# Reading a nanobody interface with bacterial IMP dehydrogenase

The starting design was a nanobody modelled against a largely helical patch of bacterial inosine-5'-monophosphate dehydrogenase, with all three complementarity-determining regions (CDRs) in contact. Every structure and outcome here was computed, with each change judged from a predicted interface rather than an experiment.

Target sequence: MTVARILAEKGSSVITVSPDRTLDEAIHLLADKSIGAVVVTNADGTVAGIISERDIMRVLARHGGASFDERVSAHMTTKVVTCTRTATIEDVMETMTNGRFRHIPVCEEGKLVGMISIGDVVKRRIATVEAEHQAMRDYITMA

Starting nanobody: DVQLVESGGGLVQPGGSLRLSCAASESIARMPLLAWYRQGPGEQRELVAVIFRSGSEWYADSVKGRFTISRDNAKNMVYLLMSNLRPEDTAVYYCNRFSSKPWGQGTQVTVSS

Modelled complex:
């Protein structure tokens, strides 16, 4: 199963924010949309960074809530690992595990086209394993 | 349109304990963070504690070590356990999900001898 398949099933729409917005605005967006991360995009559609629960925790630990008036660009994760639509679930799982990422932006030709969460990957991996198990059970029980 | 309703406030002696509750009208399991704020007389509302979906917690320096935030996803509840209360903890306490939605009524905590 590929990233392209996952995006087709969940949708490729991605919630984004400009680097010029405040951290408070990004946090409210996370809360209002019930999402775990927001991709920070430049005007040309390229990925500038990501703001996640981990980033918010880091800001709170170092500076408290007063820093929420500062720009997203000052606090976002800028070393963002991305994938393409042709990546497999296994490729994405390996990337997330090695980097300890919970979200990975999907880019094509330098432009953001979607995002995959660890939940997206795990859900589909479990479904695949269950289908394989059921197919094996059916084969064994044929009369 | 999630509604968050605070309760559990009251009058307590200095050094006492109190547990605040926040009941949600919908599931909180998918909310990335939930928070308690407080507003003292003539003061601006301040962030007190945050709990993330991952279970990670943050506390303002003024309450660290005395307050504990928790969540029960099955009951759609958020709690604030307050210990070793001081007169300066006197405030209306609010539960919020870092949303632009209006604040609830809050629950009054008064620490007085």

Numbering runs sequentially along each chain, without an antibody numbering scheme. In CDR1, Pro32 and Leu33 rested on target residues including Ile27, Leu30 and Ile56. In CDR2, Val50, Phe52, Ser54, Ser56 and Trp58 lined the target helix running from Glu53 to Leu60. In CDR3, Phe98 lay against the target's Ile27 and Phe68, flanked by hydrogen bonds from binder Arg97 and Ser99.

## The CDR2 and CDR3 contacts

The first variant combined Phe52His and Arg53Ile. Phe52 had covered the target's Glu53, Ile56, Met57 and Leu60, while Arg53 had only grazed its Ser34, Gly36 and Glu53. Predicted binding was greatly reduced, and the starting design remained the parent. The variant could not be placed reliably, so no contacts explain the loss.

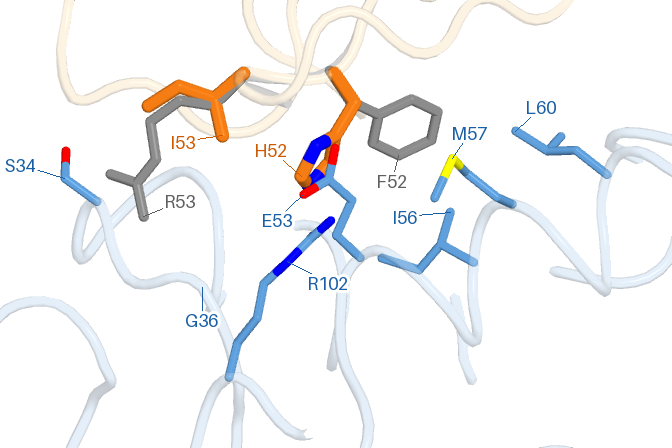
Phe52His and Arg53Ile laid onto the parent's pose near target Glu53 and Met57, with old side chains gray, new ones orange and target residues blue. These views use one predicted model apiece and draw its polar contacts as dashes; the text counts only contacts that most of the models share.

Phe52Lys replaced the same ring, this time alongside Ser100Ala, at a serine that skimmed target His28 and Asp32. Predicted binding was essentially unchanged, and the parent was kept. Lys52 formed a salt bridge with target Glu53 in a different pose, so a charge pair may have compensated for the lost packing.

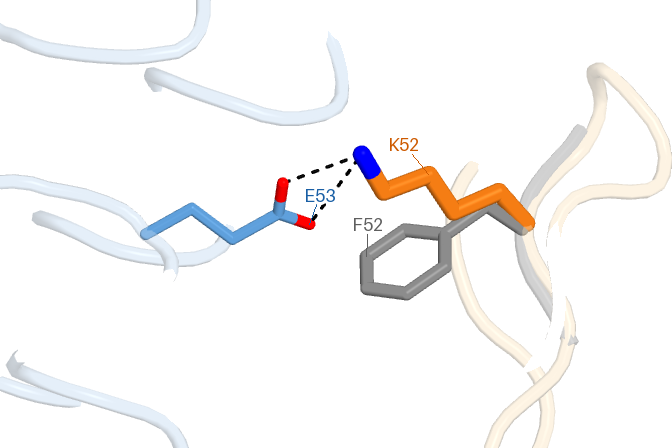
Phe52Lys beside target Glu53, with the parent laid onto the new pose.

Ser56Asp and Ser99Arg changed one serine lying against target Met57 and another hydrogen-bonded to target Asp32. Predicted affinity was higher, and this variant became the parent. Asp56 stayed against Met57, while Arg99 formed salt bridges with target Asp24 and Asp69 and a backbone hydrogen bond to target His28. Binder Arg53 and Arg97 gained salt bridges to target Glu53 and Asp32, respectively, although binder Ser54 lost its hydrogen bonds. A long, positive side chain plausibly suited this acidic patch, but neither substitution was tested alone.

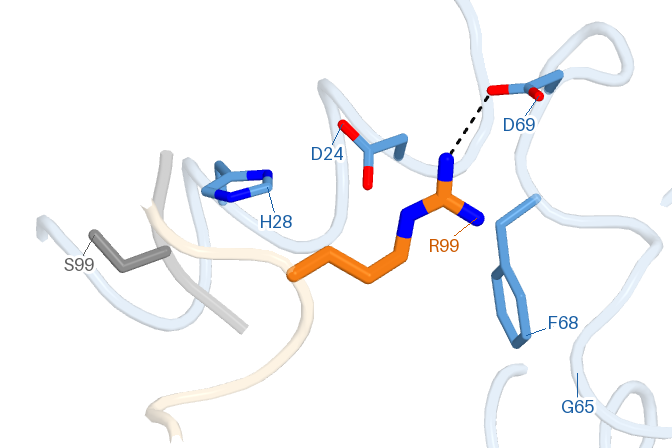
Ser99Arg near target Asp24, His28 and Asp69, with the previous parent laid onto the new pose.

Arg99Asn replaced that salt-bridging arginine, and Ser100Gly trimmed a neighbor in light contact with target His28. The pair reduced predicted binding and was dropped. Asn99 kept the backbone bond to His28 and hydrogen-bonded to target Asp24, but a neutral amide cannot form salt bridges, which probably contributed to the loss.

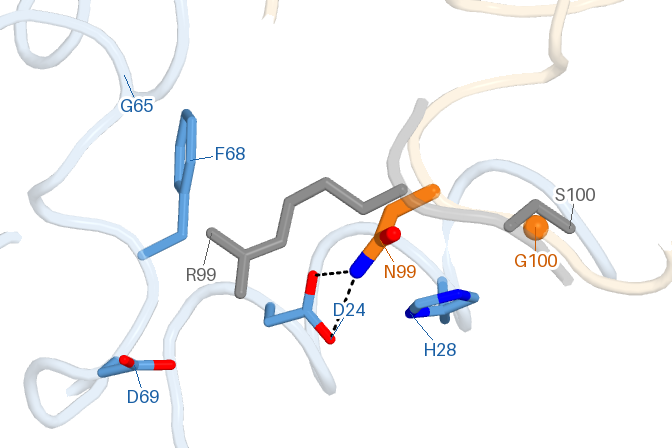
Arg99Asn and Ser100Gly near target Asp24, His28 and Asp69.

Next came Arg30Gln and Arg53Glu. Arg30 had just brushed target Ser34, whereas Arg53 had paired with target Glu53. Predicted affinity was lower, so the parent stood. The binder's new glutamate made a backbone hydrogen bond to target Glu53 but brought two negative charges together, suggesting that attraction had given way to repulsion.

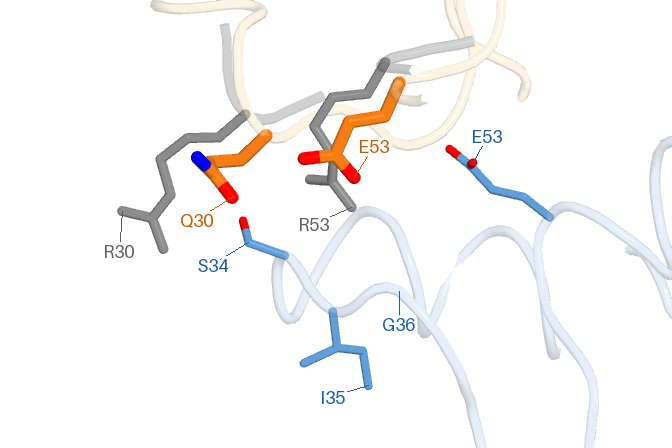
Arg53Glu and Arg30Gln with target Ser34, Ile35, Gly36 and Glu53.

Phe52Asp, made alone, exchanged the ring that now lay across target Ile56, Met57 and Leu60 for a short acid. Predicted binding improved, and the substitution was carried forward. Asp52 sat against target Met57 and Glu53, despite sharing the latter's charge. Binder Leu33 gained contact with target Met57, Phe98 reached target Ile56, and Arg53 added a backbone bond to target Glu53, while the salt bridges to target Asp32 and Asp69 disappeared. A smaller residue may have let its neighbors settle, though the aspartate's own contacts do not explain the gain.

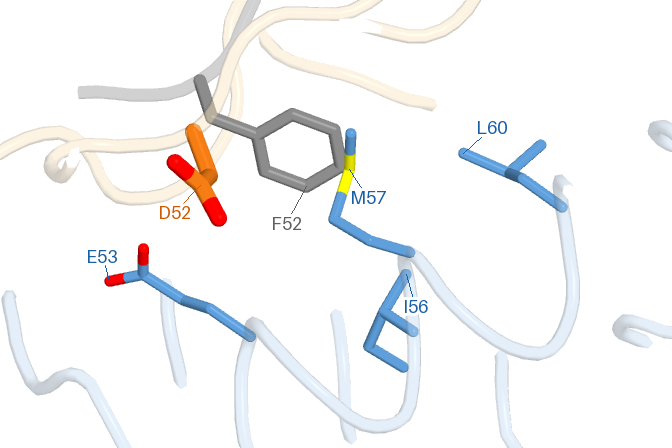
Phe52Asp with target Glu53, Ile56, Met57 and Leu60.

Arg97Tyr and Arg99Lys altered both CDR3 arginines. In this parent, Arg97 scarcely met target Ala31, while Arg99 engaged target Asp24, His28 and Phe68. Predicted affinity was much lower, and neither substitution was kept. Tyr97 remained peripheral, and Lys99 only grazed target Ala31 and Asp32. Positive charge alone may be insufficient at position 99, although the tyrosine could share the blame.

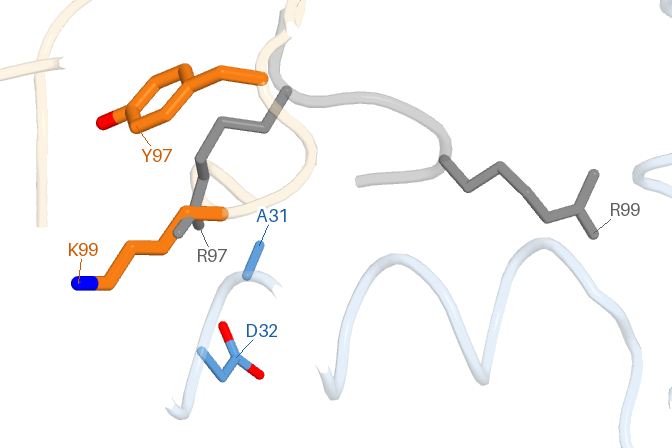
Arg99Lys and Arg97Tyr near target Ala31 and Asp32, with the parent laid onto the new pose.

## Along the helix from target Glu53 to Ala61

Arg53Thr was paired with Trp58Tyr. Arg53 had held a salt bridge to target Glu53, and Trp58 had leaned on target Leu60 and bonded to its backbone. Together they improved predicted binding, giving a new parent. Thr53 hydrogen-bonded to Glu53 through both backbone and side chain, and Tyr58 lay against target Leu60 and Ala61. A short hydroxyl group apparently could stand in for the charge pair, but the credit cannot be divided between the substitutions.

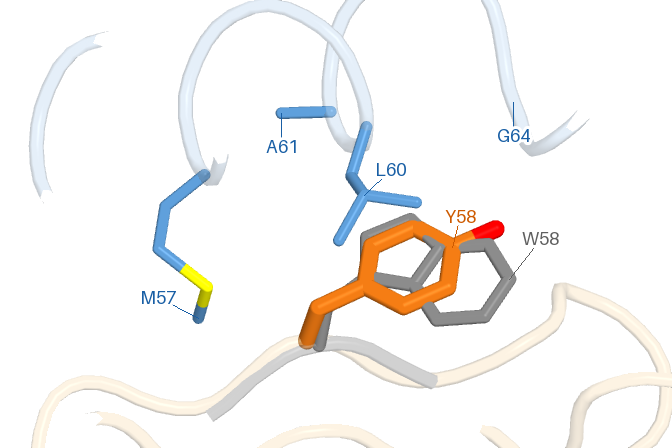
Trp58Tyr with target Met57, Leu60, Ala61 and Gly64.

Asp52Asn neutralized the acid resting against target Glu53 and Met57. This left predicted binding about the same, and Asp52 stayed. Asn52 preserved the packing and added a hydrogen bond to Glu53, while binder Arg97 lost one to the backbone of target Ala31. Since aspartate and asparagine are similar in shape, size may have mattered more than charge in this pose.

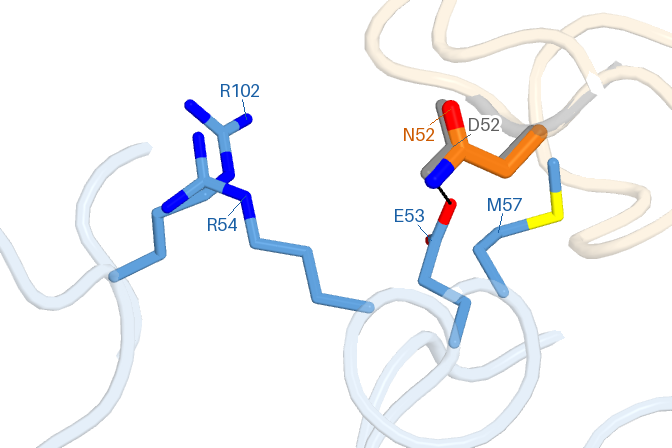
Asp52Asn with target Glu53, Arg54, Met57 and Arg102.

## CDR1 and its neighboring loops

Ala29Ser added a hydroxyl at a position with no consistent target contact. Predicted binding was effectively unchanged, and the alanine was retained. Ser29 found no steady partner either, which probably explains the indifference.

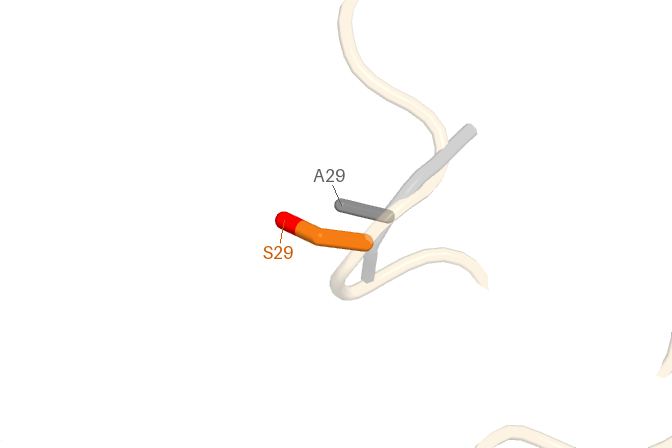
Ala29Ser, with no target residue close enough to be drawn.

Leu33Lys came with Arg99Tyr. Leu33 had nestled among target Glu53, Ile56 and Met57, with a backbone bond to Glu53, and Arg99 had maintained its salt bridge to target Asp24. Predicted binding fell sharply, and the variant was discarded. No dependable pose emerged. Placing a charge against nonpolar residues and removing a salt bridge were both plausible costs.

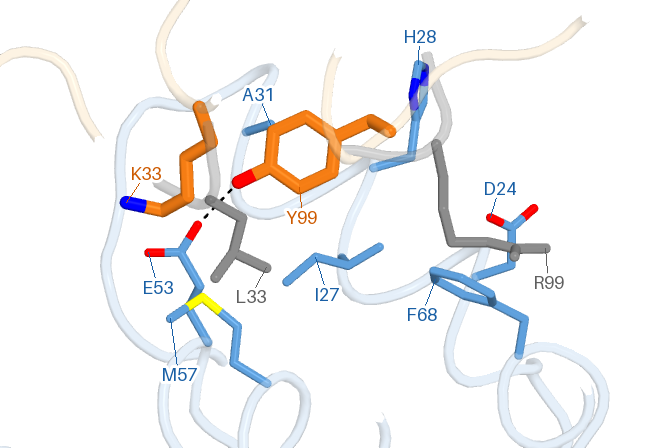
Arg99Tyr and Leu33Lys with target Asp24, His28, Glu53 and Met57.

Arg99Tyr was then combined with Ser100Asn, replacing the same arginine and the serine that brushed target His28. Predicted affinity was far lower, leaving the parent in place. Tyr99 lay against target Asp24, His28 and Phe68 and kept the backbone bond, while Asn100 made no lasting contact. Aromatic packing seemingly could not make up for the missing salt bridge.

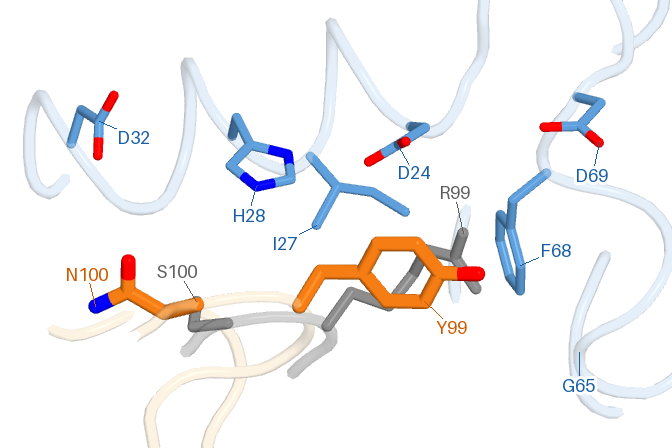
Arg99Tyr and Ser100Asn near target Asp24, His28 and Phe68.

Leu33Tyr changed only the leucine beside target Glu53, Ile56 and Met57. It greatly reduced predicted binding and was not adopted. The result showed that position 33 was sensitive in its own right, but without a trustworthy pose the cause remained unclear.

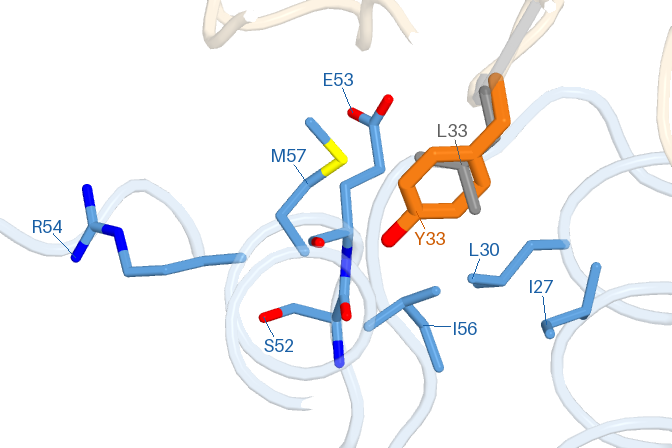
Leu33Tyr laid onto the parent's pose near target Ile27, Glu53, Ile56 and Met57.

Thr53Asp and Arg97Asn replaced residues hydrogen-bonded to target Glu53 and the backbone of target Ala31, respectively. A large drop in predicted binding followed, and the parent was retained. The nanobody took a different pose, with Asp53 forming a salt bridge to target Arg102 and Asn97 just reaching target Thr97. As with the earlier glutamate at binder position 53, repulsion from target Glu53 may have contributed.

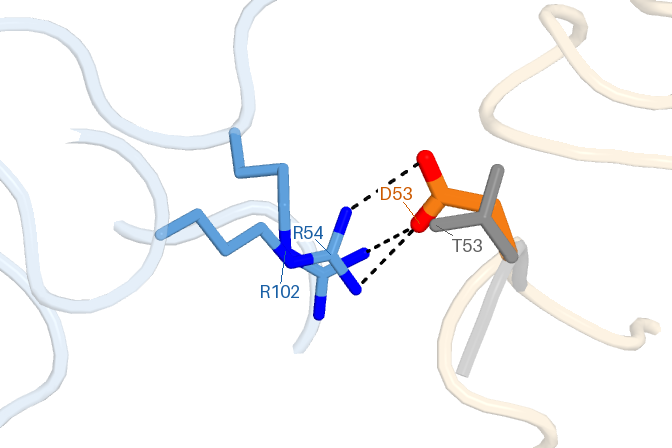
Thr53Asp near target Arg54 and Arg102, with the parent laid onto the new pose.

Leu33Trp and Ser100Tyr enlarged the leucine lying against target Glu53, Ile56 and Met57 and the serine skimming target His28. Predicted binding stayed roughly level, so neither was carried forward. Trp33 additionally reached target Ile27 and Leu30, and Tyr100 hydrogen-bonded to target Asp32 and the backbone of His28. However, binder Pro32 lost contact with target Leu30, and Phe98 with target Ile56, perhaps offsetting those gains. That tryptophan fitted here suggests bulk alone did not explain the Leu33Tyr result, though Tyr100 may have masked a cost.

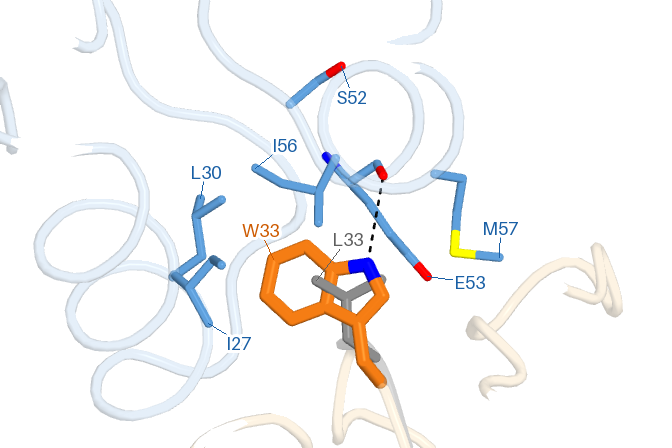
Leu33Trp with target Ile27, Leu30, Glu53, Ile56 and Met57.

## The whole interface

The best design carried Phe52Asp, Arg53Thr, Ser56Asp, Trp58Tyr and Ser99Arg. Its interface was modelled with confidence, and its predicted binding was greatly improved over the start.

Final nanobody: DVQLVESGGGLVQPGGSLRLSCAASESIARMPLLAWYRQGPGEQRELVAVIDTSGDEYYADSVKGRFTISRDNAKNMVYLLMSNLRPEDTAVYYCNRFRSKPWGQGTQVTVSS

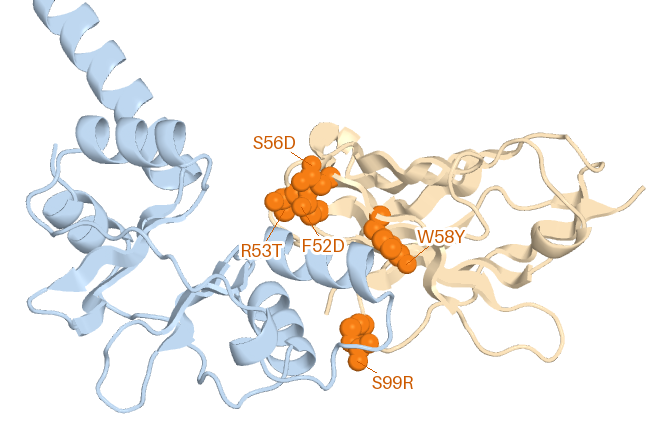
The final complex, with the target pale blue, the binder pale orange and side chains that differ from the start as orange spheres.

The predictions favored a nonpolar center with specific polar contacts around it. Binder Pro32, Leu33, Val50, Tyr58 and Phe98 covered the target's Ile27, Leu30, Ile56, Met57, Leu60 and Phe68, although positions 32, 50 and 98 were never varied. Leucine suited position 33, and an aromatic ring served at 58. Facing target Glu53, the preferred arrangement was a short polar residue at binder position 52, either aspartate or asparagine, and a hydrogen-bond donor such as threonine at 53. In CDR3, arginine was favored at 99, where it reached target Asp24, while Arg97 bonded to the backbone of target Ala31.

The clearest substitution to avoid was tyrosine at binder position 33. On the less direct evidence of paired substitutions, the predictions also disfavored lysine there, an acid or isoleucine at 53, and replacement of either CDR3 arginine. Extra contacts alone did not guarantee higher predicted affinity.